User: Which surface does this minibinder cover on its target, ribose-5-phosphate isomerase from a Candidatus Diapherotrites archaeon?

Target: MRMAAIVSSLSLPIADINEREVDVAIEFVDQIDGDFNFIKRHSSSFVRDKMIAQSAGILVAVADEKAMVKKLRGMIPFEVATFGWNRTRNQLDALGSARRRMNGELPFKTETGHYVIDVEIDNIFSYDDLEFETKQIPGVLETGLFVGFADKIVLHGKKIQLMSRTEFK

Starting binder: SDYEKYAAMAGLLVQLSDTSEELVEFIQGEFEKLVEKHKNDKKKKEKMLSVLEQVKENPEANEEALKAIEKIIKKVKS

The two are predicted to dock like this:
């Protein structure tokens, strides 16, 4: 059995999704709410993360206690095709200030070969609607918003808090 | 930080204990490697014990998780 990725901070093995089923996914998240929805702002690929999250039998979200909020907000990254990226950015700009993520003077590229558009969204009325509507944009491949994926939470900070979703997923 | 890393691994021992005995054993083994790596570092060992004792007292810790936690604690104290 292989665990799906924990990037750099724990030195745990990364599953090869082409070769194996994913039994457990572990995600370090930047913001999470009481309904187990979360935002990842930094990833080598949100397409890869979503594919792993979708295939996993169980997903455990790990977060700093300060990352727990009542309502998700702020910067949401969008993984987009490089072709026509500025047209895609302009469409996303309707939601909030949208900027292409940079790595120094060059555009950041995901390990799956895409750009990231960072969009600052102050108020998200519906997470499902946001994700559905943005993924209708031809150039948008995935988002950093994960709705309905997490089964368990580990919060770390002054205290360690452990939570489990008690309802049908 | 060191605390965040230890807390995450200790929490995972509990959160995964009813899902995968094999993964709990893997995480336990990785934690034990950290104990060996830092066996002469009193501050890191104190942090490790602190997080392990916290999760040991968590009501969600089942028999599998408690076994793994206790083995790691014994190694820290040896």
């Amino acid at each position: 059995m292989r665990m799906a990725a924990i990037v750099s901070s724990l030195s745990l093995p990364i599953a090869d999704i082409n070769e194996r089923e994913v039994d457990v996914a572990i995600e370090f998240v930047d913001q999470i709410d009481g309904d187990f929805n979360f935002i990842k702002r930094h990833s080598s690929s949100f397409v890869r993360d979503k594919m792993i999250a979708q295939s996993a039998g169980i997903l455990v979200a790990v977060a700093d206690e300060k990352a727990m909020v009542k309502k998700l907000r702020g910067m949401i990254p969008f993984e987009v095709a490089t072709f026509g990226w500025n047209r895609t950015r302009n469409q996303l700009d309707a939601l909030g200030s949208a900027r292409r993520r940079m790595n120094g003077e060059l555009p950041f590229k995901t390990e799956t070969g895409h750009y990231v558009i960072d969009v600052e969204i102050d108020n998200i009325f519906s997470y499902d609607d946001l994700e559905f509507e943005t993924k209708q944009i031809p150039g948008v491949l995935e988002t950093g918003l994960f709705v309905g994926f997490a089964d368990k939470i580990v919060l770390h900070g002054k205290k360690i808090q452990l939570m489990s979703r008690t309802e049908f997923k | 930080s060191d605390y965040e890393k230890y807390a995450a691994m200790a929490g995972l021992l509990v959160q995964l204990s009813d899902t995968s005995e094999e993964l709990v054993e893997f995480i336990q083994g990785e934690f034990e490697k950290l104990v060996e790596k830092h066996k002469n570092d009193k501050k890191k060992k104190e942090k490790m014990l602190s997080v392990l004792e916290q999760v040991k007292e968590n009501p969600e810790a089942n028999e599998e998780a408690l076994k793994a936690i206790e083995k790691i604690i014994k190694k820290v104290k040896s």

Reply: It covers a largely hydrophobic face of target strands, including V24, I26, V60, V154 and L162, and the loop around G157 and I160. The binder's first helix makes most of the contacts. Every structure and binding outcome here comes from computation, not measurement.

User: Q15, in the binder's first helix, packs against target K152, V154 and L162 and hydrogen-bonds to the backbone of I153 and M163. Could Q15L strengthen binding?

Reply: Yes, predicted binding improves, making this the best design so far. L15 packs against target K152 and L162, and its backbone hydrogen-bonds to K152. The pose shifts: binder A8 reaches target V62, while binder E4 leaves the like-charged target D64, meets F28 and hydrogen-bonds to H156. Binder E60 loses its bond to target S164. Leucine probably suits these greasy surroundings, though the shift may also contribute.

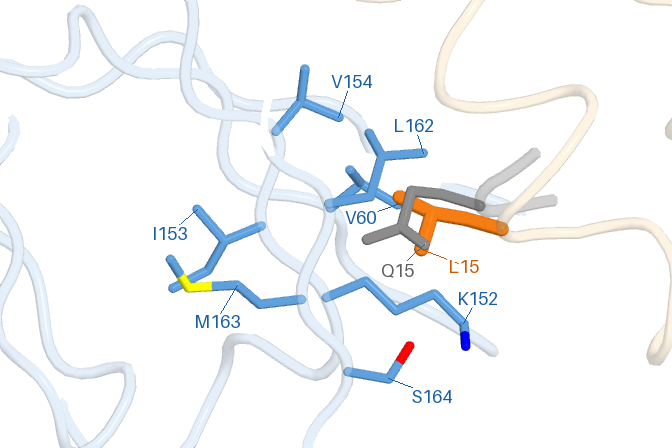
Q15L near target K152, V154 and L162, with the old side chain gray, the new one orange and target residues blue. Each close-up shows one of several predicted models, with close polar atoms joined by dashes; some don't hold up in repeat predictions, and the text doesn't count them.

User: Binder Y3 hydrogen-bonds to the backbone of target G157. Verdict on Y3R?

Reply: Neutral in the predictions, so it is not kept. Arginine makes the same bond, which suggests the ring is dispensable.

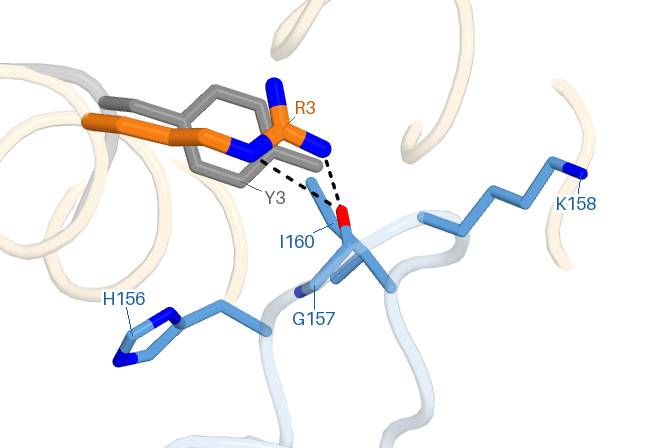
Y3R beside target H156, G157 and I160.

User: Binder E4 lies against target F28 and H156, hydrogen-bonding to the latter. With E4L, how would the binder fare?

Reply: Likely worse than the best design so far. Leucine keeps both neighbors and adds target V62, but loses the hydrogen bond. It may be too bulky to settle there without a polar interaction in return.

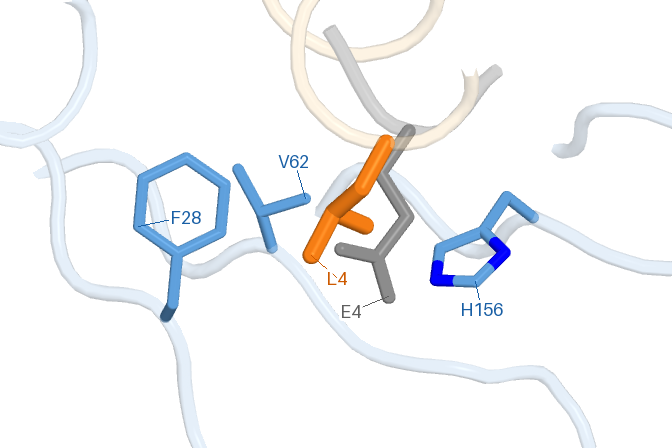
E4L among target F28, V62 and H156.

User: Besides E4 on target F28 and H156, the first helix has G11, which grazes target V154 and L162. Evaluate E4Q+G11N: better, worse or equivalent?

Reply: A far worse binder by prediction, with no reliable pose. A side chain at position 11 might wedge the helix away from the target, but neither substitution is isolated.

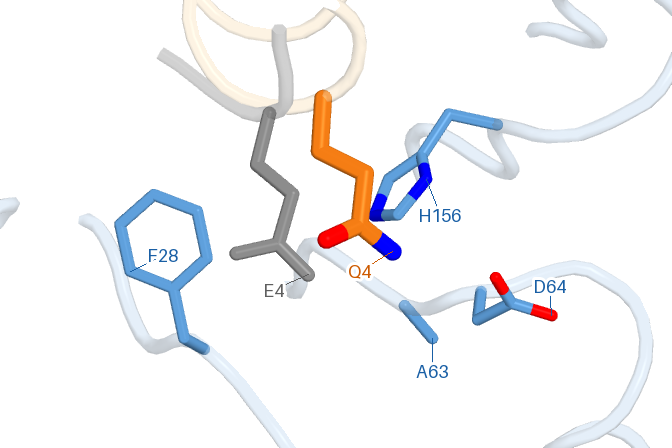
E4Q near target F28, D64 and H156, with the variant laid onto the earlier design's pose.

User: Binder S1 has no lasting target contact, and V14 in the first helix rests on target L162. Could S1M+V14L boost binding?

Reply: No, predicted binding falls sharply. M1 stays free and L14 still meets target L162, but binder T19 loses target I58 and binder N58 loses L162. The larger leucine may disturb the seating, though its effect cannot be separated from methionine's.

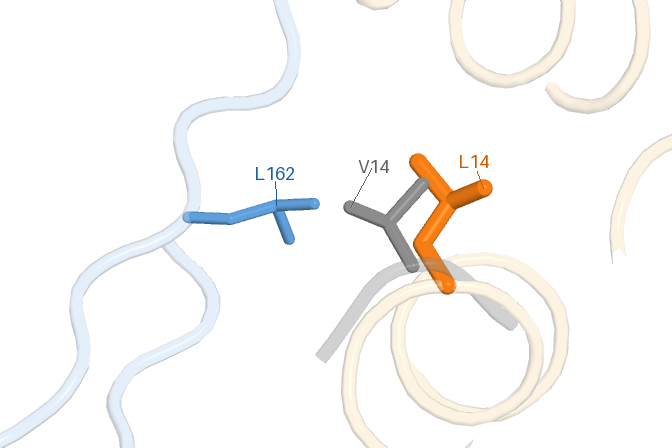
V14L beside target L162.

User: Binder K5 makes no steady contact with the target. Verdict on K5L?

Reply: Predicted to be neutral, and not carried forward. Leucine only brushes target F28, probably burying too little surface to matter.

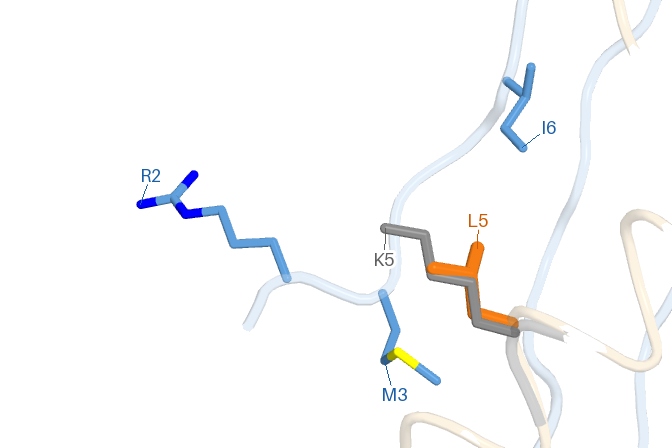
K5L with target R2, M3 and I6.

User: Were Y3E to replace the tyrosine that bonds to target G157, how would the binder fare?

Reply: Likely on par with the best design so far, which stays. E3 has no lasting contact, while binder E22 and F26 pick up target M1 and P13, respectively. The G157 bond appears to be optional.

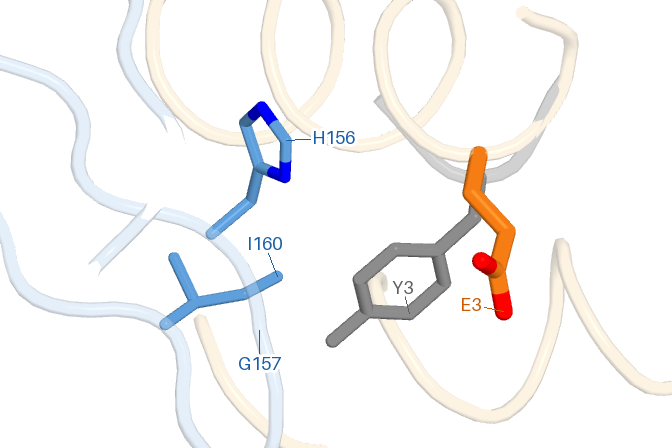
Y3E near target H156, G157 and I160.

User: Binder S1 is free, L15 sits on target K152 and L162, and V51 in the third helix touches target I160. Evaluate S1Y+L15V+V51M.

Reply: A worse binder, as modelled. Y1 stays free, V15 keeps leucine's contacts and adds target V154, and M51 still touches I160. However, binder E4 loses its bond to target H156, and binder A7 loses I160. Resizing two interface side chains may unsettle the helix, but no single substitution can be blamed.

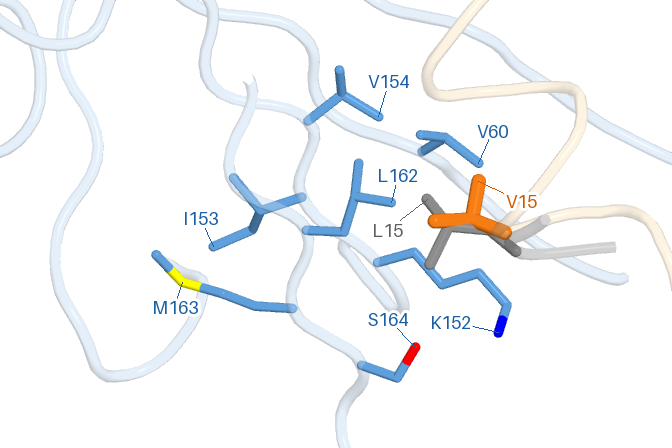
L15V near target K152, V154 and L162.

User: Binder E4 contacts target F28 and H156, while K5 is unengaged. Could E4T+K5R raise affinity?

Reply: No, binding likely stays level, and the pair is dropped. Threonine preserves the packing and the H156 hydrogen bond, and arginine reaches target L10. Position 4 apparently needs no negative charge.

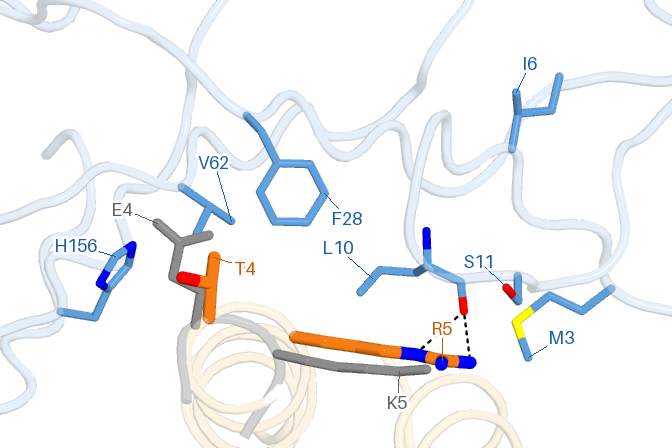
E4T+K5R with target L10, F28 and H156.

User: L16, in the binder's first helix, packs against target V24 and I58. Verdict on L16F?

Reply: Detrimental to predicted binding. Phenylalanine adds target V60 and K152, but binder T19 loses target I58. The rigid ring may crowd a spot that leucine already fills adequately.

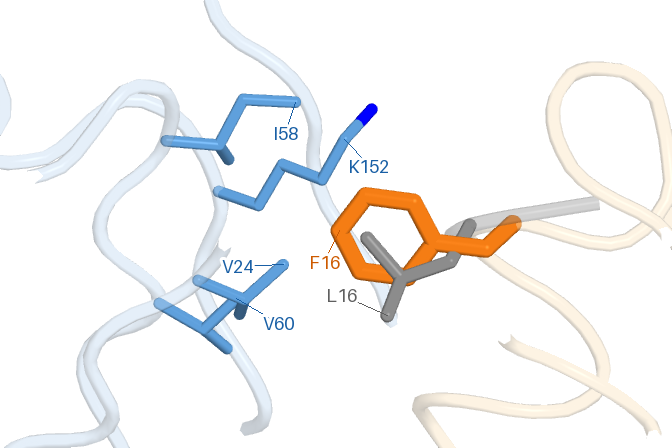
L16F among target V24, I58, V60 and K152.

User: A7, in the same helix, rests on target I160. How would a binder carrying A7M fare?

Reply: Likely far worse than the best design so far. Methionine touches target H156 as well as I160, yet binder E4 loses target F28 and binder N58 loses target L162. The helix probably sits so close here that a long side chain pries it away.

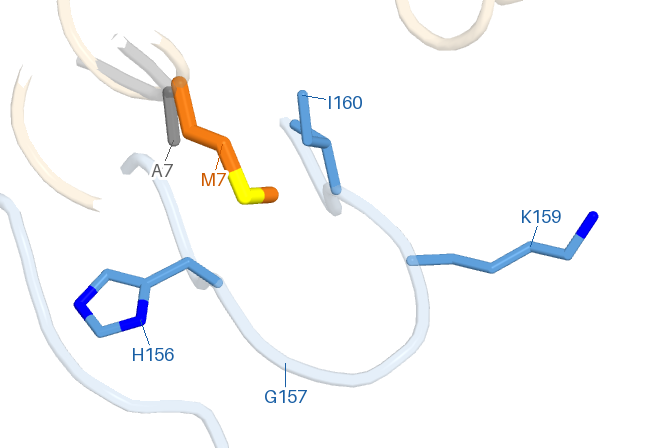
A7M beside target H156 and I160.

User: E30, in the binder's second helix, has no stable partner on the target. Evaluate E30R.

Reply: Equivalent by prediction, so it is left out. Arginine hydrogen-bonds to the backbone of target S11 and lies against target L12 and P13. At this edge, the gains may merely offset the cost of ordering a flexible side chain.

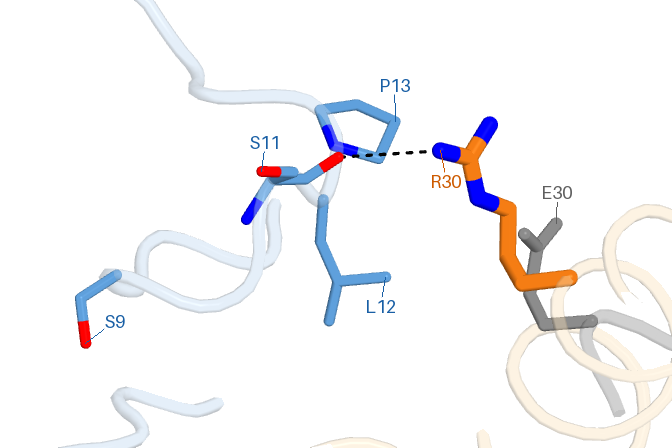
E30R near target S11, L12 and P13.

User: Binder K5 is free, G11 skims target V154 and L162, and L15 packs against target K152 and L162. Could K5M+G11T+L15Y improve binding?

Reply: No, it is predicted to be far worse, and no trustworthy pose emerges. Both variants that replace G11 lose their pose, hinting at a tight space. Both carry other substitutions, though, and the large tyrosine could also be responsible here.

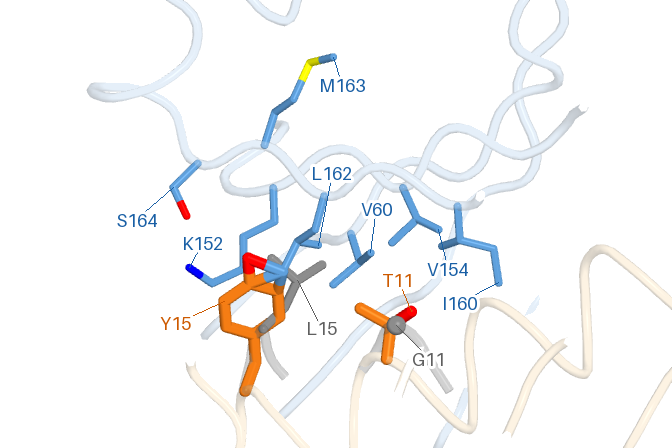
L15Y+G11T near target K152, V154 and L162.

User: Binder E4 packs against target F28 and bonds to H156, while E60, in a binder loop, now has no steady contact. Verdict on E4A+E60M?

Reply: Beneficial in the predictions, and this becomes the best design so far. A4 touches target H156 without a hydrogen bond, so that bond is not essential. M60 packs against target L162, and binder Y3 gains target I160. A compact alanine and extra hydrophobic cover for L162 could both help, but their shares are unknown.

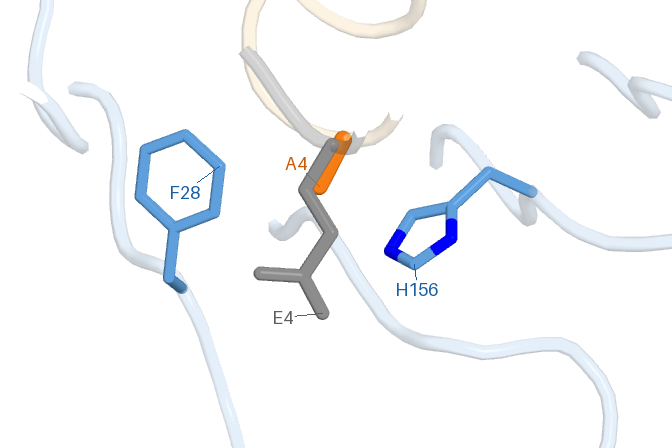
E4A beside target F28 and H156.

User: Binder Y3 now lies against target H156, G157 and I160 and still bonds to G157. F26, in the second helix, has no consistent contact. How would Y3K+F26Y fare?

Reply: Likely on par with the best design so far, so neither is kept. Lysine retains only the G157 bond, Y26 meets target P13, and binder A4 gains target F28. The lost packing may be minor or balanced by those gains.

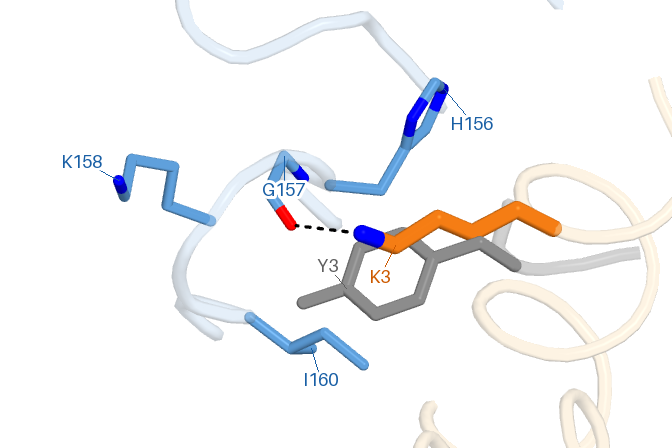
Y3K near target H156, G157 and I160.

User: Q54, in the binder's third helix, packs against target I160 and hydrogen-bonds to its backbone. Evaluate Q54D.

Reply: Computed to be equivalent, and not adopted. Aspartate keeps both interactions and adds target K159. Elsewhere, binder L23 and F26 gain target M3, while binder Y3 and L16 shed some packing. Preserving the backbone bond may explain the tolerance.

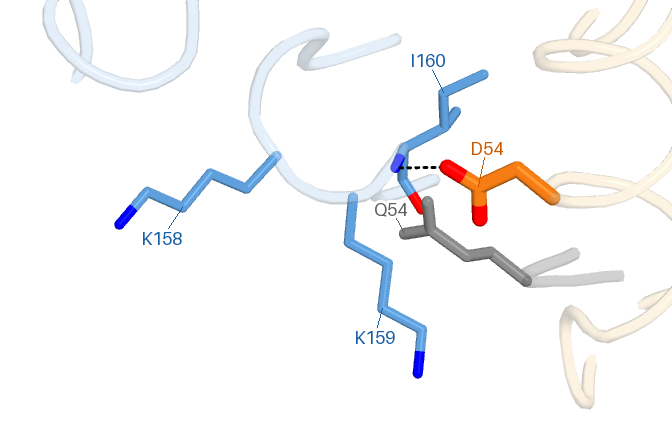
Q54D beside target K158, K159 and I160.

User: Binder K5 still lacks a steady partner. Could K5I boost affinity?

Reply: No, predicted binding stays level, and the best design so far is unchanged. Like leucine, isoleucine only grazes target F28, probably too lightly to count.

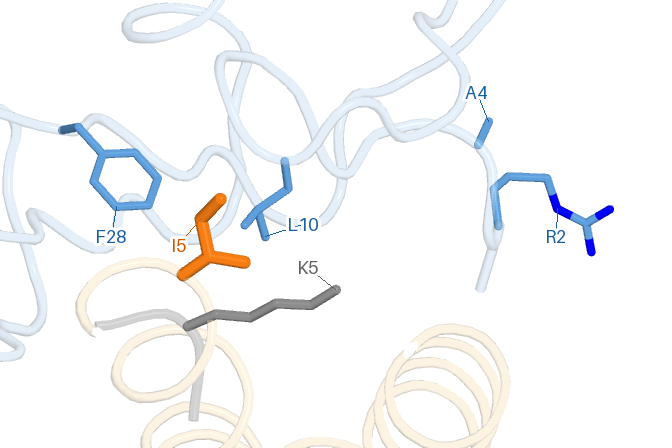
K5I with target L10 and F28.

User: Binder Y3 contacts target H156, G157 and I160, K5 is free, and the binder's L12 packs against target I26 and V60. Verdict on Y3R+K5I+L12A?

Reply: Predicted to be beneficial, and all three are carried forward. R3 keeps just the G157 bond, I5 packs against target L10, and A12 has no lasting contact. Binder Q54 gains a hydrogen bond to the backbone of target K158. Y3R and K5I are each neutral alone, so a smaller residue at 12 may let the helix settle better. However, L12A never appears alone, and the combination may be what matters.

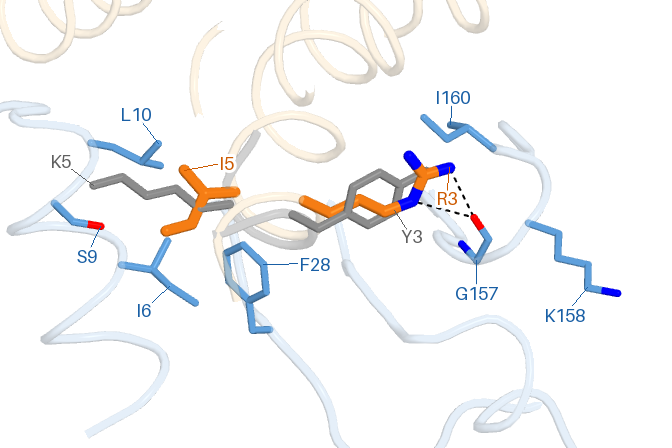
Y3R+K5I near target L10, F28 and G157.

User: Which design is best overall?

Reply: The one carrying Y3R+A4 in place of the original Y3 and E4, together with K5I+L12A+Q15L+E60M. It is predicted to bind far better than the start, with a confidently modelled interface.

Final binder: SDRAIYAAMAGALVLLSDTSEELVEFIQGEFEKLVEKHKNDKKKKEKMLSVLEQVKENPMANEEALKAIEKIIKKVKS

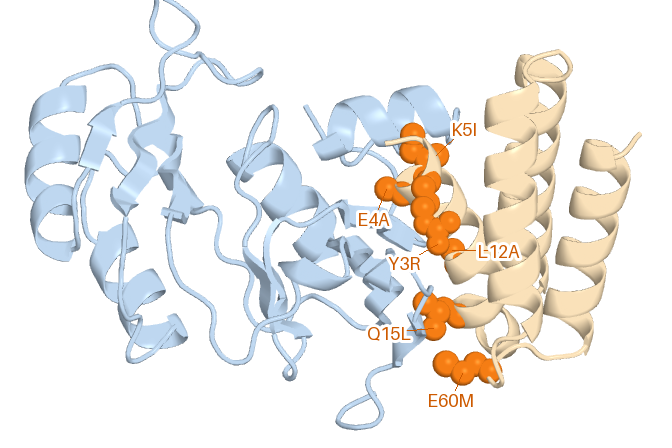
The final complex, with the target pale blue, the binder pale orange and side chains that differ from the start as orange spheres.

User: What does this target want from a binder?

Reply: The predictions favor a close-fitting first helix with modest hydrophobic side chains. Binder L15, the only substitution that helps alone, lies on target K152 and L162, with binder V14, N58 and M60 also covering L162. Binder L16, T19 and L23 cover the patch at target V24 and I58. Binder A7, V51, Q54 and V55 surround target I160, and position 54 accepts glutamine or aspartate to bond with its backbone.

Small residues are favored along the helix's contact face: alanine at binder positions 7 and 8 and, on evidence from combined substitutions, alanine at 4 and 12 and glycine at 11. Binder positions 3, 5 and 30 tolerate varied chemistry.

The predictions disfavor added bulk, as in A7M and L16F, and leucine at position 4. Replacing G11 or enlarging V14 also looks risky. Extra contacts at one position can still weaken predicted binding, apparently when they cost the fit elsewhere.